# Nanobody variants against a predicted transcriptional regulator from Actinomycetes

The target was a predicted transcriptional regulator from Actinomycetes, or possibly one domain of it.

Target sequence: MPRLGPLEAAIMDVLWSSDGPLTVREVIDRMHGRRALAYTTVMTVLTNLYRKDMVEREPAGRAYRYRPSVSREEAAAASLREVLDASSDPRSVLMHFAETASDEESTILRDGLARRSQQP

Starting nanobody, numbered sequentially along the chain: QWQLVESGGGLVQAGGSLRLSCTASGFSIRIFTMGWYRQTAGNEREWVALIDFDGATNYADSVKGRFTISRDNAKNTVYLQMNSLKPEDTAVYYCTAVTINRSGDASRYWGQGTPVTVSS

Folding the sequences together gives this model.
Amino acid sequence: MPRLGPLEAAIMDVLWSSDGPLTVREVIDRMHGRRALAYTTVMTVLTNLYRKDMVEREPAGRAYRYRPSVSREEAAAASLREVLDASSDPRSVLMHFAETASDEESTILRDGLARRSQQP
Amino acid sequence: QWQLVESGGGLVQAGGSLRLSCTASGFSIRIFTMGWYRQTAGNEREWVALIDFDGATNYADSVKGRFTISRDNAKNTVYLQMNSLKPEDTAVYYCTAVTINRSGDASRYWGQGTPVTVSS
């Protein structure tokens, strides 16, 4: 995720790995190997992700449960744009990627570009 | 201009079925996660269902097994099939579309809503 801080990215990863929406407590419980995180810290981060439209929420008693608004794959594609934006020469990065692409990758790229050019 | 237009709402007896449609104009839904929210008076909009650009679906617990979301990218339309309707499903249903834009931020669009009333 471009623009996500480390804690935001970690929380999104927990949500993407879950089969269903999670409460703040459930997110904390799934943050393996982490220092104990304050409930209010995780709640604040989830609230900010909601304001950014990165997660959806639904009532669960007096609290909320959260789930991602977008797929892990959509987020990963946005991260590729970050790599290009951070490069001093994005043209050369794209050219090198294209020239080293596998046959399968080349087919996928051609398909995606064809679909883009057919949009209204 | 970019619009989402819902249709198919109305009055139905408990146990009955309705199919909601949401058609986009001015943009292609192909790269969007599409979804449905619902809202009762005095409450926040409540997530109902989402379908990502690859077709993976997610449902709120309250509708699992009764509602089915689907998309037809060729018709630029998303559907919500609502079966075994209950009075608590009474709400205004909103179509939504979410994607991550080129700057890495989430962009979200909403329809105007279609009312659904389930009588006991």
């Amino acid at each position: 995720m471009p623009r996500l801080g480390p804690l935001e990215a970690a929380i999104m990863d927990v949500l993407w790995s879950s089969d269903g929406p999670l409460t703040v407590r459930e997110v904390i419980d799934r943050m393996h190997g982490r220092r104990a995180l304050a409930y209010t810290t995780v709640m604040t981060v989830l609230t900010n992700l909601y304001r950014k439209d990165m997660v959806e929420r639904e009532p669960a008693g007096r609290a909320y449960r959260y789930r991602p608004s977008v797929s892990r794959e959509e987020a990963a594609a946005a991260s590729l744009r970050e790599v290009l934006d951070a490069s001093s020469d994005p043209r050369s990065v794209l050219m090198h990627f294209a020239e080293t692409a596998s046959d399968e990758e080349s087919t996928i790229l051609r398909d995606g570009l064809a679909r883009r050019s057919q949009q209204p | 201009q970019w619009q989402l237009v819902e249709s198919g709402g109305g009055l139905v007896q408990a146990g009955g079925s309705l199919r909601l449609s949401c058609t986009a104009s001015g943009f292609s839904i192909r790269i969007f996660t599409m979804g449905w929210y619902r809202q009762t008076a005095g409450n926040e909009r409540e997530w109902v269902a989402l379908i990502d650009f690859d077709g993976a679906t997610n449902y709120a617990d309250s509708v699992k097994g009764r509602f089915t979301i689907s998309r037809d990218n060729a018709k630029n339309t998303v559907y919500l099939q609502m079966n075994s309707l209950k009075p608590e499903d009474t709400a205004v249903y909103y179509c939504t579309a979410v994607t991550i834009n080129r700057s890495g931020d989430a962009s979200r669009y909403w329809g105007q809503g279609t009312p659904v009333t389930v009588s006991s």

Nothing was measured at the bench, and all structures and effects on binding were computed.

## The CDR3 loop and its CDR1 and CDR2 neighbours

The first mutant of the starting baseline was I31H+I100N. Binder Ile31 in CDR1 only grazed target Glu74 and Gln119, whereas Ile100 in CDR3 lay against target Met54, Val70, Ala75 and Ala78. Were the binder to take on both changes, the predicted result would be a large loss of binding. The mutant could not be placed reliably. A polar amide probably suited the hydrophobic patch poorly, although His31 may have contributed.

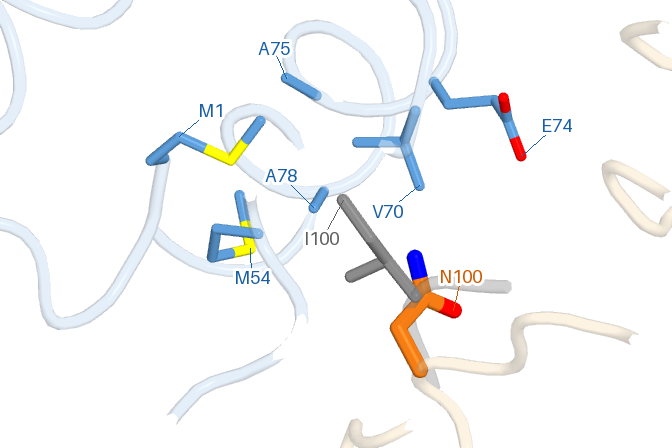
I100N laid onto the baseline pose, with the old side chain gray, the new one orange, and target residues including Met54, Val70, Ala75 and Ala78 blue. Throughout, dashed lines are the polar contacts of just the one model drawn; the text goes by what most predictions agree on, which may be fewer bonds.

N58D+G104L changed CDR2 Asn58, which rested against target Arg67, and CDR3 Gly104, which brushed target Pro2. Due to this pair, the modelled interaction was severely undermined. No dependable pose emerged. Leucine may have crowded the loop or restricted a backbone shape open to glycine, but its effect could not be separated from that of Asp58.

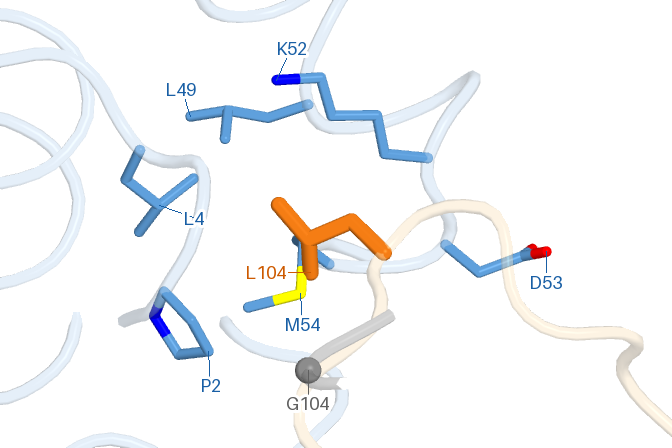
G104L laid onto the baseline pose, near target Pro2, Leu4, Lys52 and Met54.

The binder was next altered by N58S+V98R, at the asparagine beside target Arg67 and at a CDR3 valine in faint contact with target Asp53, Ser69, Val70 and Glu74. Its predicted grip was thereby greatly loosened. The new contacts were uncertain. Despite the acidic groups nearby, arginine may have been too long for the space, though the change at position 58 could also have been responsible.

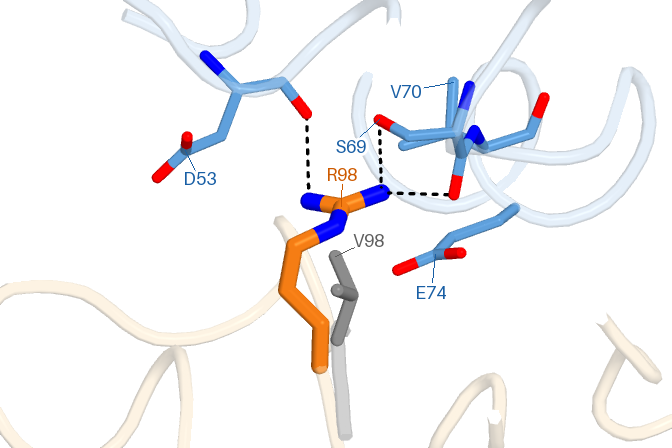
V98R with target Asp53, Ser69, Val70 and Glu74.

S103M+R108W lay within CDR3. Ser103 had a backbone hydrogen bond with target Arg3, while Arg108 formed salt bridges with target Asp53 and Glu56 and a hydrogen bond with Ser69. Were the binder to adopt the pair, a loss of binding would be expected. The binding geometry was left unresolved. Tryptophan cannot supply the positive charge that matched this acidic patch, a plausible cause that was not tested alone.

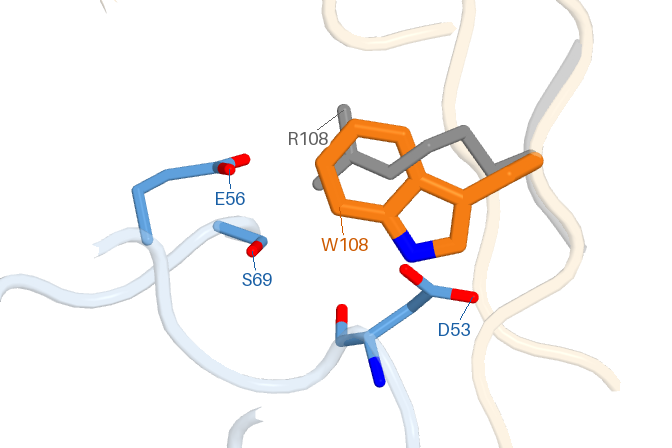
R108W laid onto the baseline pose, beside target Asp53, Glu56 and Ser69.

F53N replaced a CDR2 ring that leaned on target Glu74. With this change, the computed interaction was essentially undisturbed, and the baseline kept its phenylalanine. Asn53 scarcely reached Glu74, suggesting that the ring's contact was worth little in this background.

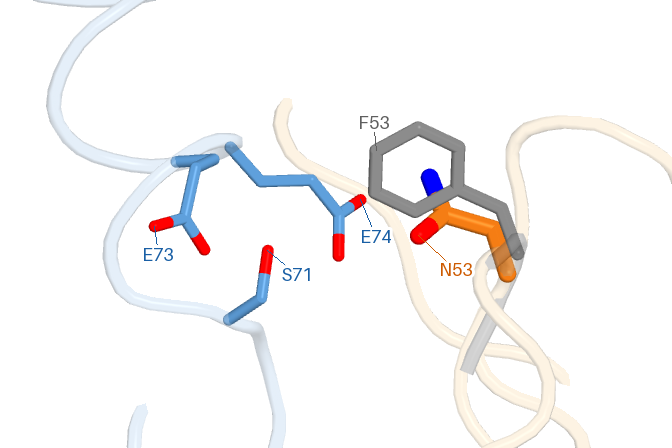
F53N with target Ser71, Glu73 and Glu74.

The binder was then altered by L50I+D105N. Leu50 in CDR2 sat against target Glu56 and Arg67, and Asp105 in CDR3 formed a salt bridge with target Arg3. The predicted grip was loosened, and no trustworthy pose was obtained. Branching closer to the backbone may have disturbed the fit at position 50, or the amide at 105 may have given up a charge pair without offering anything in exchange.

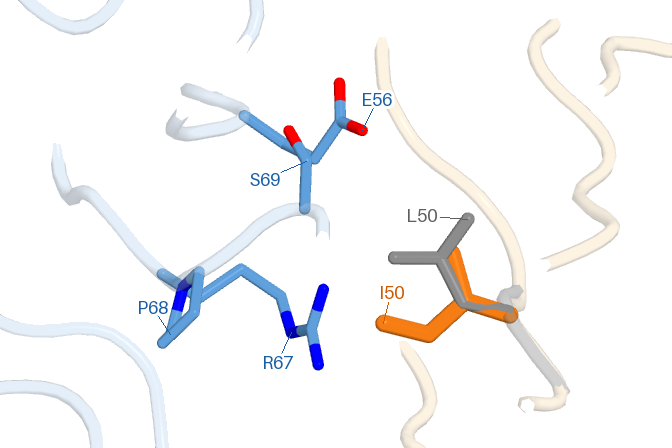
L50I laid onto the baseline pose, near target Glu56, Arg67, Pro68 and Ser69.

I100Q+A106Q put glutamine in place of CDR3 Ile100, on the target's hydrophobic patch around Val70, and Ala106, which adjoined target Asp53. Due to these changes, the modelled interaction was strongly undermined. The contacts could not be assigned with confidence. As with asparagine, a polar group at position 100 was a likely liability, and extra bulk at 106 may have added to it.

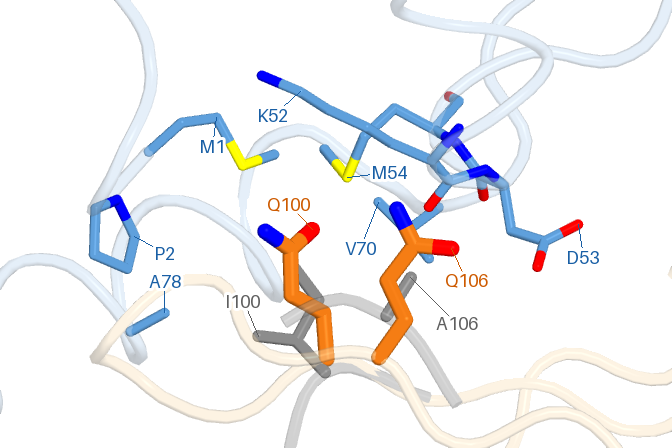
I100Q+A106Q laid onto the baseline pose, with target Asp53, Met54, Val70 and Ala78.

## The surfaces around target Glu73 and Arg3

I31T+A56R was also made in the starting design. Ile31 in CDR1 skimmed target Glu74 and Gln119, and Ala56 in CDR2 had no persistent partner. Were the binder to take on both changes, the predicted result would be an improvement in binding, and this mutant became the baseline. Arg56 formed a salt bridge with target Glu73, while Thr31 only brushed Glu74. Binder Thr99 and the backbone of Ile100 gained hydrogen bonds to Glu74 as binder Thr33 lost its own, and Leu50 drew away from target Glu56. The new charge pair was the likeliest source of the gain, although neither change was isolated.

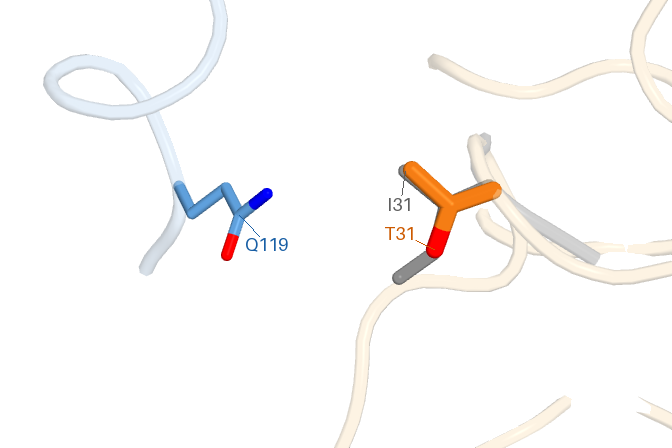
I31T with target Gln119.

D54L replaced a CDR2 aspartate that sat close to the like charge of target Glu73. Due to this change, the computed interaction was reinforced, and Leu54 was carried forward with Thr31 and Arg56. The leucine settled against Glu73. It probably both removed a repulsion and offered a nonpolar surface to the methylene groups of the glutamate.

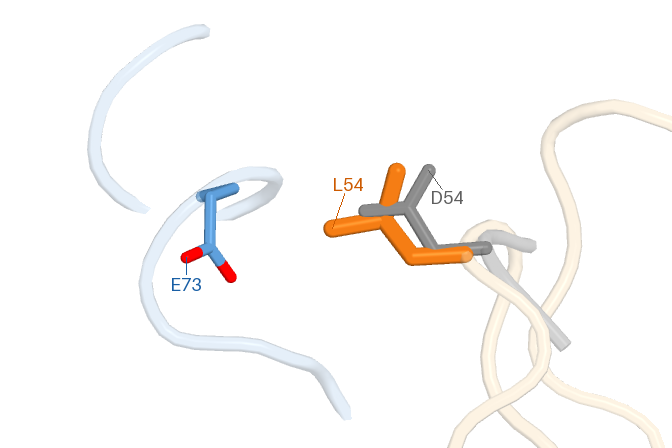
D54L with target Glu73.

This baseline was altered by Y59E+D105Y. Tyr59 in CDR2 made only glancing contact with target Arg67, and CDR3 Asp105 by now hardly engaged target Arg3. The predicted grip was tightened, and both changes entered the baseline. Tyr105 lay against Arg3, Glu59 remained marginal to Arg67, and framework Glu44 lost its hydrogen bond to target Tyr64. Aromatic rings pair well with arginine, which could explain the gain, but a contribution from the charge of Glu59 was not excluded.

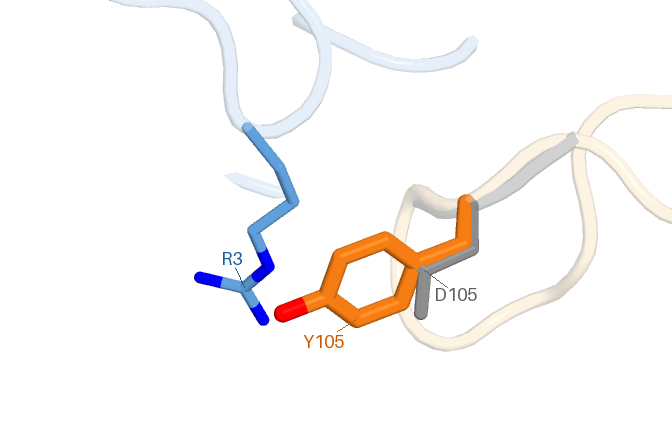
D105Y with target Arg3.

F53L returned to the CDR2 phenylalanine, which in this baseline covered target Glu73 as well as Glu74. Were the binder to take leucine here, the expected result would be a large loss of binding. Leu53 kept the contact with Glu74 but not that with Glu73. Since asparagine had been tolerated earlier, the ring seemed to have become important only in the remodelled interface, where it lay alongside binder Leu54 and Arg56.

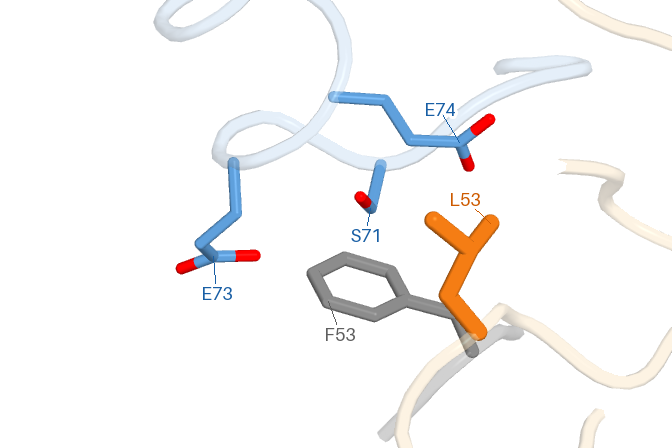
F53L with target Ser71, Glu73 and Glu74.

F53K exchanged the same ring, over target Glu73 and Glu74, for a positive side chain. Due to this change, the modelled interaction was severely undermined. Lys53 formed no salt bridge and only grazed Glu74, and binder Leu54 lost its hold on Glu73. Elsewhere, binder Glu44 gained a salt bridge with target Arg57, and Asn58 a hydrogen bond with target Arg67. In this background, the ring's shape apparently mattered more than a complementary charge.

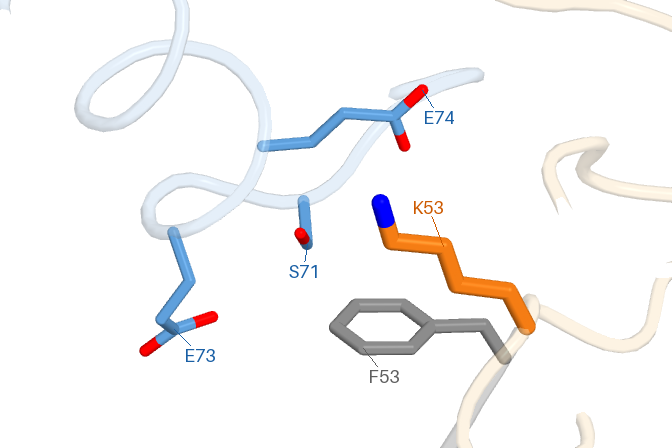
F53K with target Ser71, Glu73 and Glu74.

## CDR3 and CDR1 near target Asp53 and Val70

The binder was altered by I100S+G104E. Ile100 now nestled among target Pro2, Val70, Glu74, Ala75 and Ala78, while Gly104 lightly touched target Pro2 and Arg3. The predicted grip was greatly loosened, and no reliable arrangement of the complex was found. Serine was probably too small and polar for the patch, although, as in the other Ile100 mutants, a second change clouded the cause.

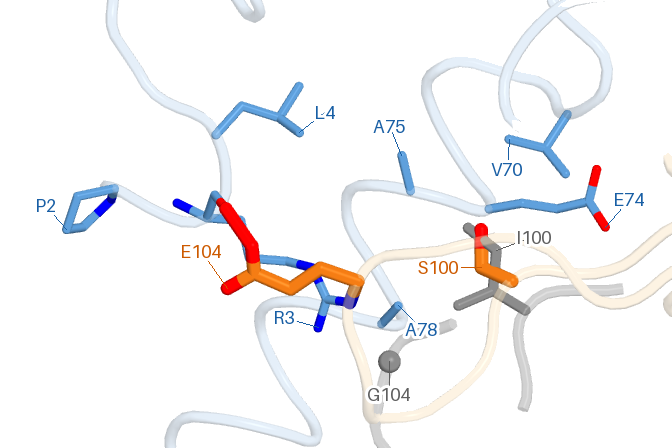
I100S+G104E with target Pro2, Arg3, Val70, Ala75 and Ala78.

T33V changed a CDR1 threonine that rested on target Ser69 and, in this baseline, hydrogen-bonded to both the Ser69 backbone and target Glu74. Were the binder to take on valine, the predicted result would be a large loss of binding. Val33 made only faint contact with target Ser69, Val70, Ser71 and Glu74. Because valine has nearly the shape of threonine, the loss pointed to the hydroxyl group and its hydrogen bonds.

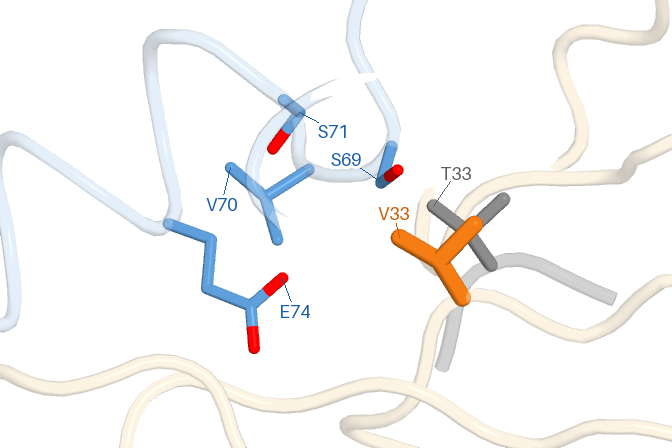
T33V with target Ser69, Val70, Ser71 and Glu74.

G104D added a side chain to the CDR3 glycine that brushed target Pro2 and Arg3. Due to this change, the computed interaction was undermined. Asp104 met Arg3 and formed a salt bridge with target Lys52, which also engaged binder Tyr105 and the backbone of Ala106, while Ile100 reached target Met54. However, Arg3 lost both its backbone hydrogen bond with binder Ser103 and its contact with Tyr105. The loop appeared to have traded its hold on Arg3 for less useful contacts.

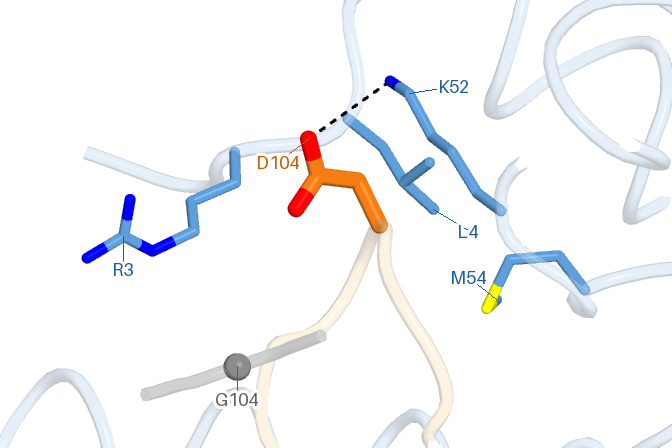
G104D, with the baseline binder laid onto the mutant's pose, near target Arg3, Leu4, Lys52 and Met54.

The binder was altered by A106H, at the CDR3 alanine lying against target Asp53. Its predicted grip was thereby loosened. His106 touched target Met54 and Val70 as well as Asp53, and binder Glu44, Leu50 and Asp52 gained contacts with target Arg57, Glu56 and Ser71, respectively. Yet the hydrogen bonds from binder Thr33 to the target Ser69 backbone and from Ser103 to target Arg3 disappeared, as did the packing of Ile100 against target Glu74. The larger side chain probably shifted the binder away from more valuable interactions.

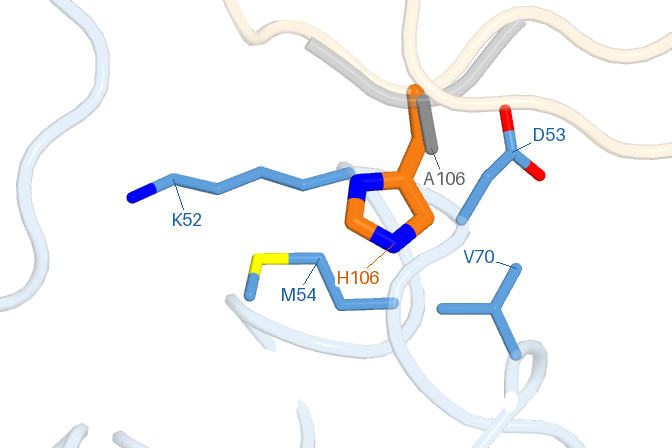
A106H with target Lys52, Asp53, Met54 and Val70.

## The interface as a whole

The best design overall carried I31T+D54L+A56R+Y59E+D105Y. It was predicted to bind far better than the starting nanobody, with moderate confidence in the modelled interface.

Final sequence: QWQLVESGGGLVQAGGSLRLSCTASGFSIRTFTMGWYRQTAGNEREWVALIDFLGRTNEADSVKGRFTISRDNAKNTVYLQMNSLKPEDTAVYYCTAVTINRSGYASRYWGQGTPVTVSS

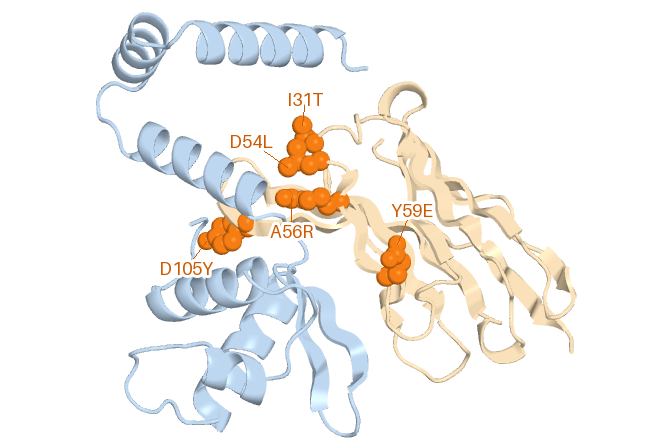
The final complex, with the target pale blue, the binder pale orange, and the side chains that differ from the start as orange spheres.

The predictions favoured a binder that met target Glu73 with an aromatic ring at position 53, a nonpolar side chain at 54 and arginine at 56, and that offered the hydroxyl of Thr33 to target Ser69 and Glu74. In CDR3 they favoured hydrophobic Ile100 on the target patch around Val70, Ala75 and Ala78, Tyr105 against target Arg3, and positive Arg108 beside target Asp53 and Glu56. Support for binder positions 56, 100, 105 and 108 came only from paired changes. Framework Tyr37, Trp47 and Asp61 contacted the target's strands but were never varied.

The predictions argued against an acid at binder position 54, leucine or lysine at 53, removal of the hydroxyl at 33 and, less directly, polar residues at 100. They also favoured keeping Gly104 and Ala106 small, since the larger residues tested singly there made new contacts at the expense of existing ones.